Interviewer: The target is the bacterial damage-inducible protein DinB, or one domain of it: MALGTALAGELNHEAAGTRKLLSRIPEDKLDWKPHDKSMPLGRLACHVAELPQWVKLILEQDAFNMVPGAFNRLKAATTEELLQQFDERIQEAADMLSETADERFQTKWSFVKNGVAAYELPRKIAVRQMVMNHIVHHRAQLTVYLRLLNVPVPGLYGPSADEQ

The starting design is an 81-residue minibinder: GIRTLTVTDDNGNETTVEYRDKPPEGLKYVTYSAKIEDEDADDDDPDRYAVLTVNYDDDGNITAIEVEFVEEDWNEADILQ

Where do they meet?

Designer: Every structure and binding outcome here is computed by a prediction model, not measured. The binder's third strand lies against target Asn65, while its sheet and a loop cover the target's Met66, Val67 and Pro68. One flank meets the target loop around Gly115, and the binder's short helix leads its last residue to target His47, His134 and His138. Each variant is compared with the parent sequence, the best design so far, which changes only upon a predicted improvement.

Interviewer: Binder Leu27, in a loop, rests on target Asp62 and Ala63. Is Leu27 to Ala worth synthesizing for tighter binding?

Designer: No, it is predicted to bind worse. Alanine makes no steady contact, probably because it is too short to reach that patch.

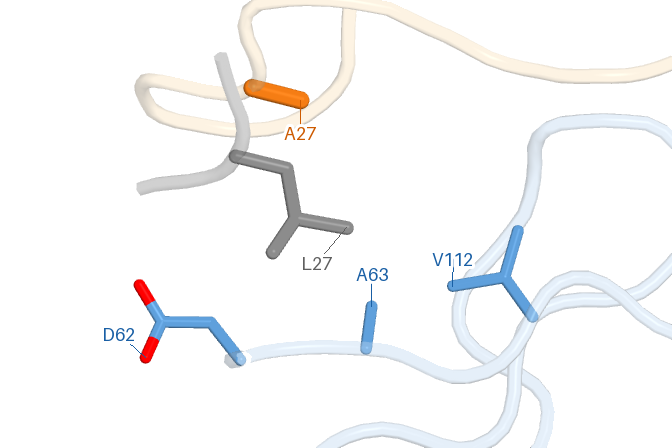
Leu27 to Ala, with the old side chain gray, the new one orange, and target Asp62, Ala63 and Val112 blue. Throughout, dashed lines are the polar contacts of just the one model drawn; the text follows the consensus of the predictions, so the two can differ.

Interviewer: The binder's loop residue Glu72 hydrogen-bonds to the backbone of target Gly69. If we change Glu72 to Trp, do we lose affinity?

Designer: Yes, predicted affinity falls. Tryptophan leans on target Pro68 and Arg73, but that apparently cannot make up for the lost hydrogen bond.

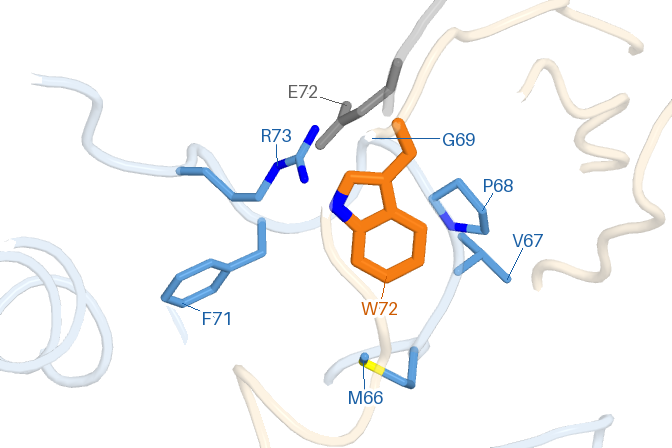
Glu72 to Trp, with target Pro68, Gly69 and Arg73.

Interviewer: Leu80, in the binder's helix, touches target Met66 and Phe111. Any binding penalty from Leu80 to Ile?

Designer: None predicted, and no bonus either. Isoleucine reaches the same two residues, suggesting that this greasy patch accepts either shape. Leucine stays.

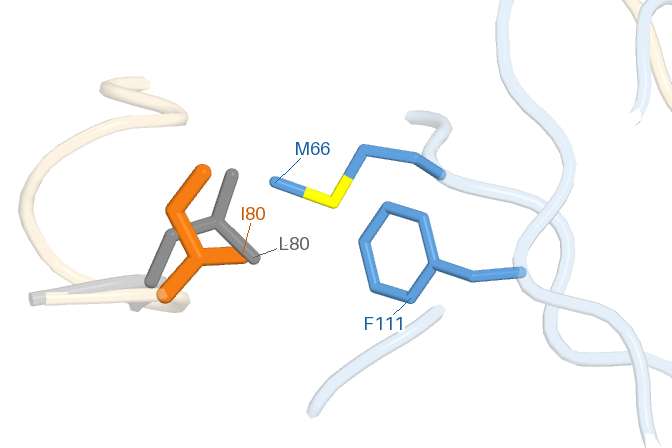
Leu80 to Ile, with target Met66 and Phe111.

Interviewer: Back to the binder leucine on target Asp62 and Ala63. Is Leu27 to Phe worth making?

Designer: No, expect weaker binding. The ring keeps target Ala63 but trades Asp62 for Val112, and binder Tyr29 loses its hydrogen bond to target Gln61. Leucine's intermediate size may fit this spot better.

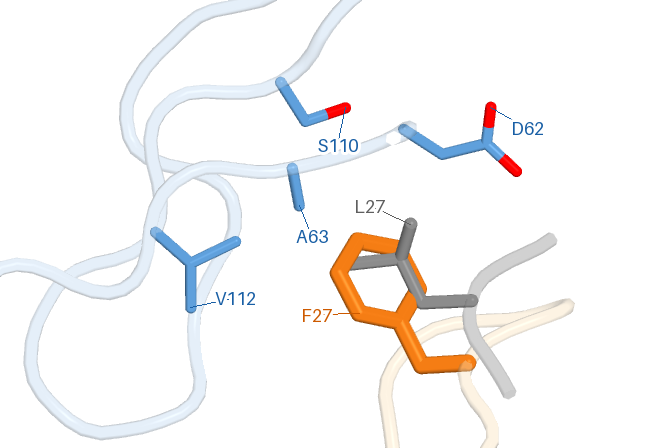
Leu27 to Phe, with target Asp62, Ala63, Ser110 and Val112.

Interviewer: Ile2, on the binder's first strand, has no steady target contact. Does Ile2 to Leu cost affinity?

Designer: No, predicted affinity is kept. Leucine makes no steady contact either, so the swap probably matters little to the interface. The parent sequence stands.

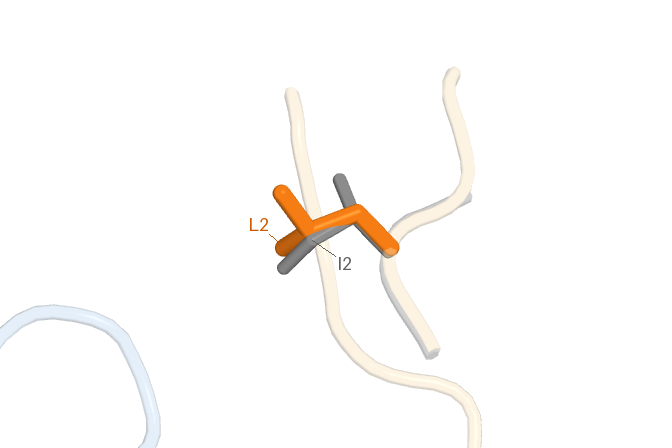
Ile2 to Leu, with no target residue close enough to draw.

Interviewer: In the binder's loops, Asp10 has no steady partner, Glu72 bonds to target Gly69, and Trp74 covers target Met66, Val67 and Pro68. Any penalty from combining Asp10 to Glu, Glu72 to Asp and Trp74 to Phe?

Designer: None; it's a predicted bonus, and all three enter the parent sequence. Asp72 keeps the bond and adds contact with target Pro68, Phe74 covers the same trio, and Glu10 remains unengaged. Binder Glu76 also settles against target Lys113. The smaller residues may fit more snugly, but no single substitution can take the credit.

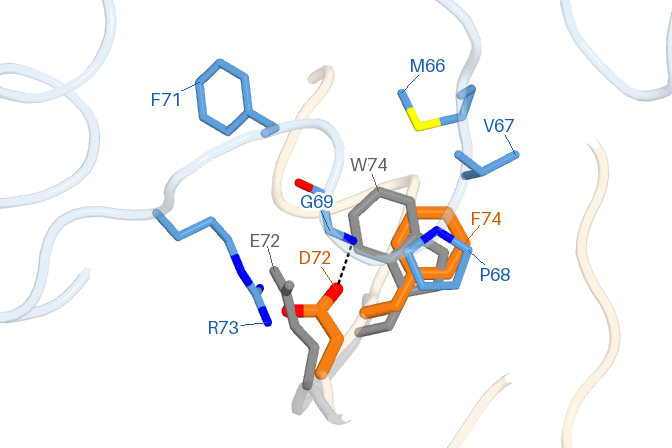
Trp74 to Phe and Glu72 to Asp, with target Met66, Val67, Pro68 and Gly69.

Interviewer: Binder Pro24, in a loop, touches target Gly115 and Val116; Tyr49, on the fourth strand, touches target Pro68; and helical Asp78 pairs with target Arg73. Is a variant with Pro24 to Phe, Tyr49 to Val and Asp78 to Tyr worth synthesizing?

Designer: No, modelled binding is worse. Phe24 moves to target Val112, Val49 only grazes Pro68, and Tyr78 has no steady partner. The binder shifts toward target Glu60 and Gln61. Losing the salt bridge may contribute, though the three effects cannot be separated.

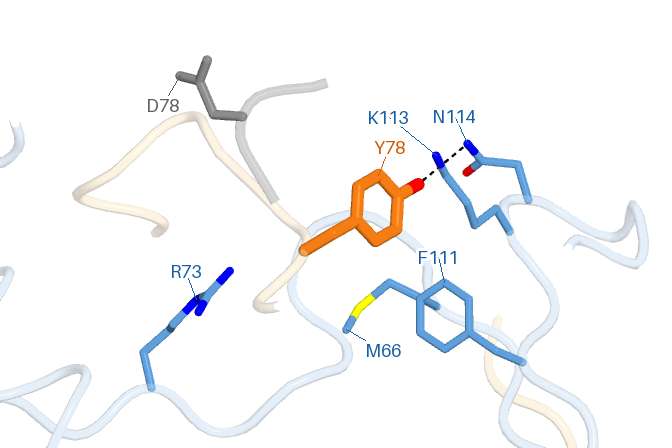
Asp78 to Tyr, with the old binder laid onto the new pose near target Met66, Arg73 and Lys113.

Interviewer: Thr31, on the binder's third strand, makes a backbone hydrogen bond to target Asn65 and touches both it and Val67. Do we lose affinity with Thr31 to Gln?

Designer: No, we are predicted to gain it, so Gln31 is carried forward. Its contacts are the same, but binder Val51 now meets target Val67, which may mean the sheet sits closer.

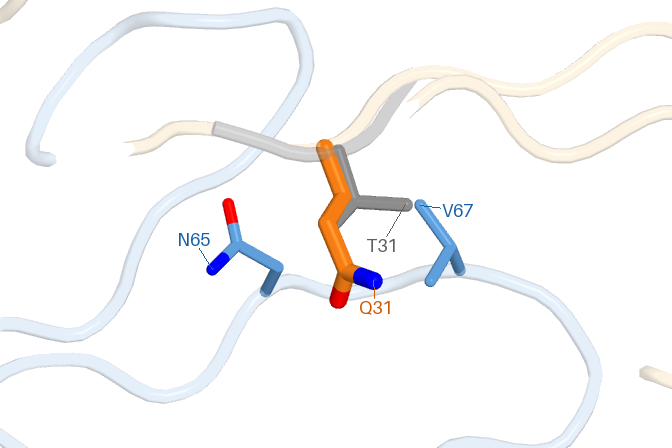
Thr31 to Gln, with target Asn65 and Val67.

Interviewer: Next door, binder Tyr32 lies against target Asn114 and Gly115. Any penalty from Tyr32 to Asn?

Designer: Yes, a large predicted penalty. Asparagine merely brushes target Val67, the pose shifts, and binder Arg20 and Pro24 leave target Gly115. The ring probably helps anchor that whole flank.

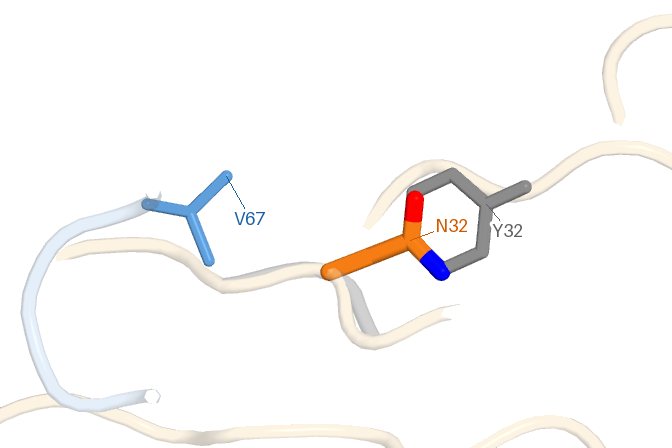
Tyr32 to Asn, with the old binder laid onto the new pose near target Val67.

Interviewer: Binder Phe74 covers target Met66, Val67 and Pro68. Would Phe74 to Arg be worth making for a tighter hold?

Designer: No, it is expected to bind worse. Arginine only skims target Met66, Pro68 and Arg73. Although binder Asp78 gains a salt bridge to target Arg43, a charged chain seems a poor cover for this nonpolar patch.

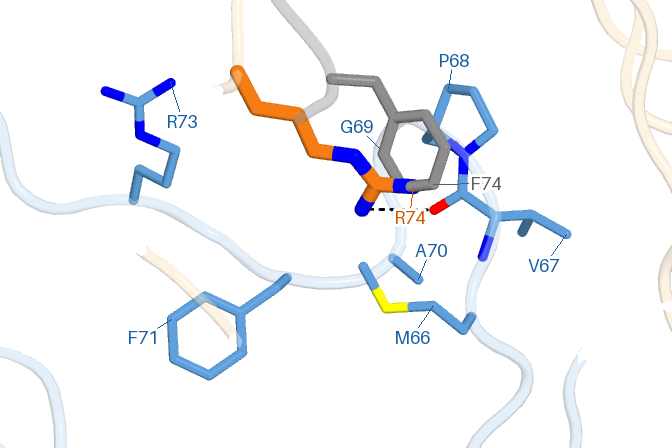
Phe74 to Arg, with target Met66, Val67, Pro68 and Arg73.

Interviewer: Binder Gln31 sits on target Asn65 and Val67. If we change Gln31 to Tyr, does affinity drop?

Designer: Yes, computed affinity falls. Tyrosine keeps those contacts, but binder Val51 comes off target Val67. Perhaps the bulky ring props the sheet away.

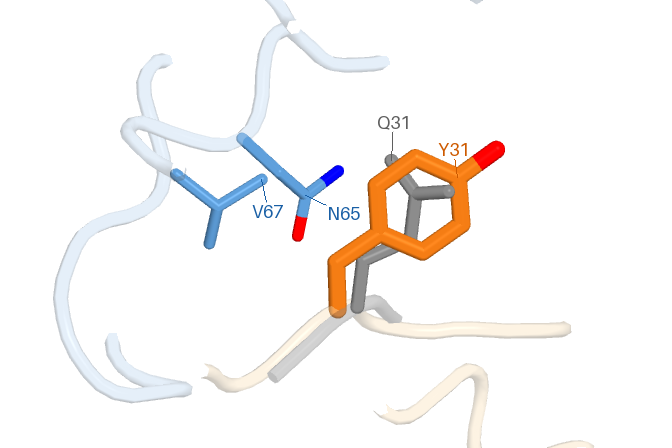
Gln31 to Tyr, with target Asn65 and Val67.

Interviewer: Arg20, on the binder's second strand, bonds to the backbone of target Asn114 and touches Gly115. Binder Pro24 meets target Gly115 and Val116, and third-strand Ser33 meets target Val67 and Pro68. Any penalty from Arg20 to Asn, Pro24 to Asn and Ser33 to Ala together?

Designer: Yes, a penalty is predicted. Asn20 loses steady contact, Asn24 keeps only Val116, and Ala33 retains both partners. A looser grip on the target's Gly115 loop is a plausible cause, though no substitution is isolated.

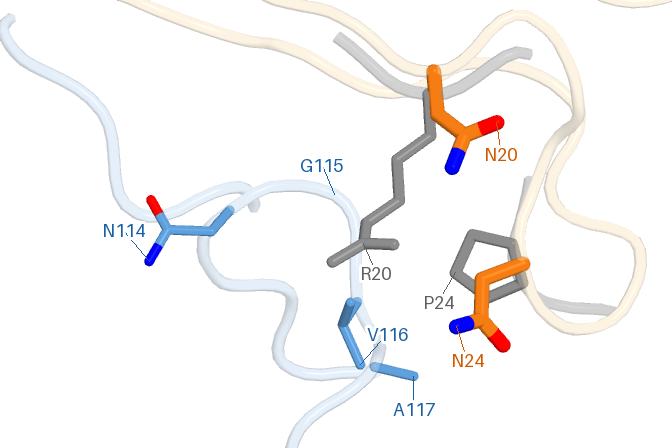
Pro24 to Asn and Arg20 to Asn, with target Asn114, Gly115, Val116 and Ala117.

Interviewer: Val30, on the binder's third strand, only brushes target Asn65, Val112 and Gly115. Is Val30 to Glu worth synthesizing?

Designer: No, predicted binding is far worse. Glutamate hydrogen-bonds to Asn65, but the pose shifts and binder Arg20 and Pro24 again leave target Gly115. The original pose may have no room or compensating partner for a charge here.

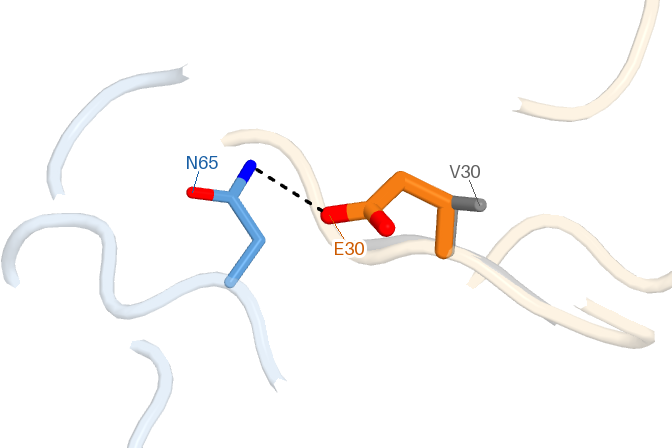
Val30 to Glu, with the old binder laid onto the new pose near target Asn65.

Interviewer: Binder Leu27 touches target Asp62 and Ala63, Tyr32 touches target Asn114 and Gly115, and fifth-strand Val70 touches target Pro68. Do we lose affinity with Leu27 to Arg, Tyr32 to Phe and Val70 to Asn?

Designer: Yes, modelled affinity falls sharply. Arg27 turns to bond with target Ser110 and Glu120, and binder Glu25 ends up near the like charge of Glu120. Phe32 keeps its contacts, while Asn70 bonds to Pro68's backbone. Repulsion and lost nonpolar packing may outweigh the new bonds, but the blame cannot be divided.

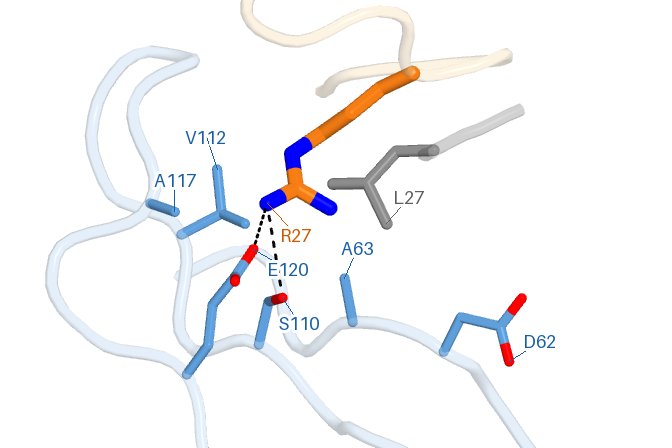
Leu27 to Arg, with target Asp62, Ala63, Ser110 and Glu120.

Interviewer: Return to binder Gln31, against target Asn65 and Val67. Any penalty from Gln31 to Glu?

Designer: None, and no bonus either, by the prediction. Glutamate keeps the same contacts, probably because its shape is so similar, and binder Asp78 gains a salt bridge to target Arg43. Glutamine stays.

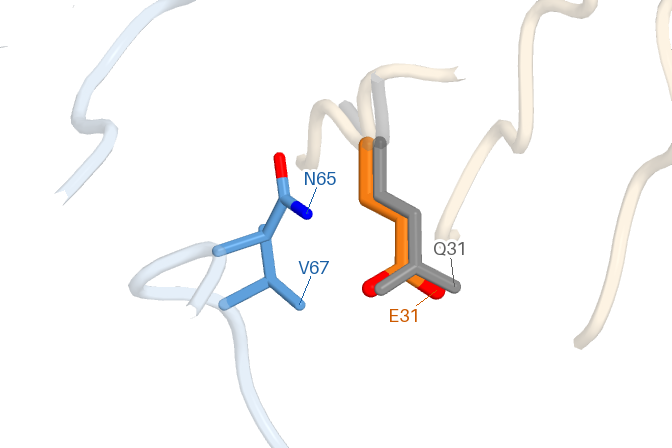
Gln31 to Glu, with target Asn65 and Val67.

Interviewer: Binder Arg20 holds target Asn114 and Gly115. In the binder's helix, Ile79 now touches target Trp54, Met66 and Phe71, and Leu80 touches target Met66 and Phe111. Is combining Arg20 to Ile, Ile79 to Met and Leu80 to Tyr worthwhile?

Designer: No, expect weaker binding. Ile20 loses the bond to Asn114, Met79 trades Phe71 for target Phe64, and Tyr80 leaves Phe111. Binder Gln81 also loses backbone bonds to target His47 and His134. The combination may both loosen the flank and displace the tail.

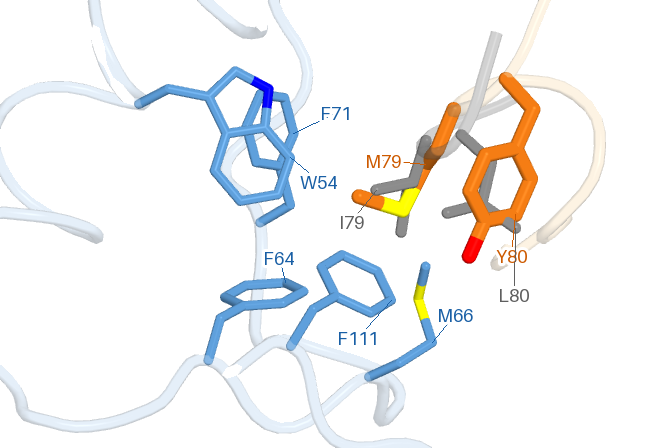
Ile79 to Met and Leu80 to Tyr, with target Trp54, Phe64, Met66, Phe71 and Phe111.

Interviewer: The binder's loop residue Asn75 just grazes target Arg73. Does Asn75 to Asp cost affinity?

Designer: No, predicted affinity rises, and Asp75 joins the parent sequence. It still hardly reaches Arg73, but binder Asp78 pairs with target Arg43, Ile79 trades target Trp54 for Arg73, and Gln81 meets target Met39. Extra negative charge probably suits the two arginines.

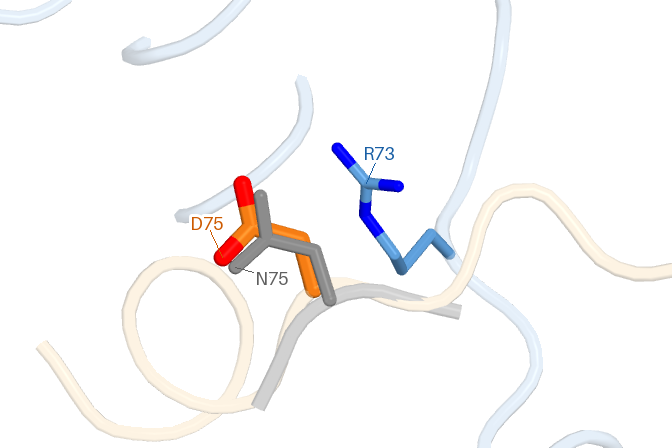
Asn75 to Asp, with target Arg73.

Interviewer: Glu76, in the binder's helix, rests on target Met66 and Lys113 and forms a salt bridge with the lysine. Any penalty from Glu76 to Gln?

Designer: Yes, a computed penalty, so glutamate stays. Glutamine keeps Met66 and hydrogen-bonds to Lys113, but the salt bridge is gone, suggesting that the charge itself matters.

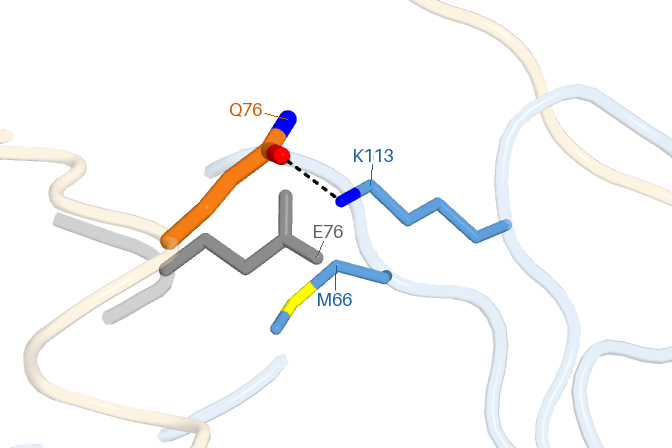
Glu76 to Gln, with target Met66 and Lys113.

Interviewer: Which design comes out best overall?

Designer: This one: GIRTLTVTDENGNETTVEYRDKPPEGLKYVQYSAKIEDEDADDDDPDRYAVLTVNYDDDGNITAIEVEFVEDDFDEADILQ

It carries Asp10 to Glu, Thr31 to Gln, Glu72 to Asp, Trp74 to Phe and Asn75 to Asp. It is predicted to bind far better than the start, with a confidently modelled interface.

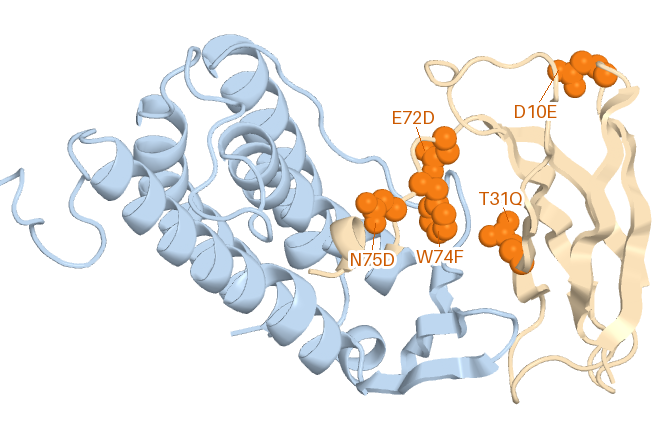
The final complex, with the target pale blue, the binder pale orange, and side chains that differ from the start as orange spheres.

Interviewer: So what does this target want from a binder?

Designer: The predictions favor nonpolar cover over target Met66, Val67 and Pro68, supplied by binder Val51, Val70, Phe74, Ile79 and either leucine or isoleucine at 80. Along the binder's third strand, they favor valine at 30, glutamine or glutamate at 31 and a ring at 32. On the flanks, binder Leu27 holds target Asp62 and Ala63, while binder Arg20 and Pro24 hold the target's Gly115 loop.

They also favor an acidic stretch. Binder Asp72 bonds to target Gly69, and binder Asp73, Asp75, Glu76 and Asp78 complement the target's Arg43, Arg73, Lys75 and Lys113. Beyond it, the backbone of binder Gln81 should reach the three target histidines.

They argue against a charge on the nonpolar patch at binder position 74, bulky rings at 27, 31 or 72, and neutralizing Glu76. Above all, avoid glutamate at 30 or asparagine at 32, since each alone shifts the pose and greatly weakens predicted binding.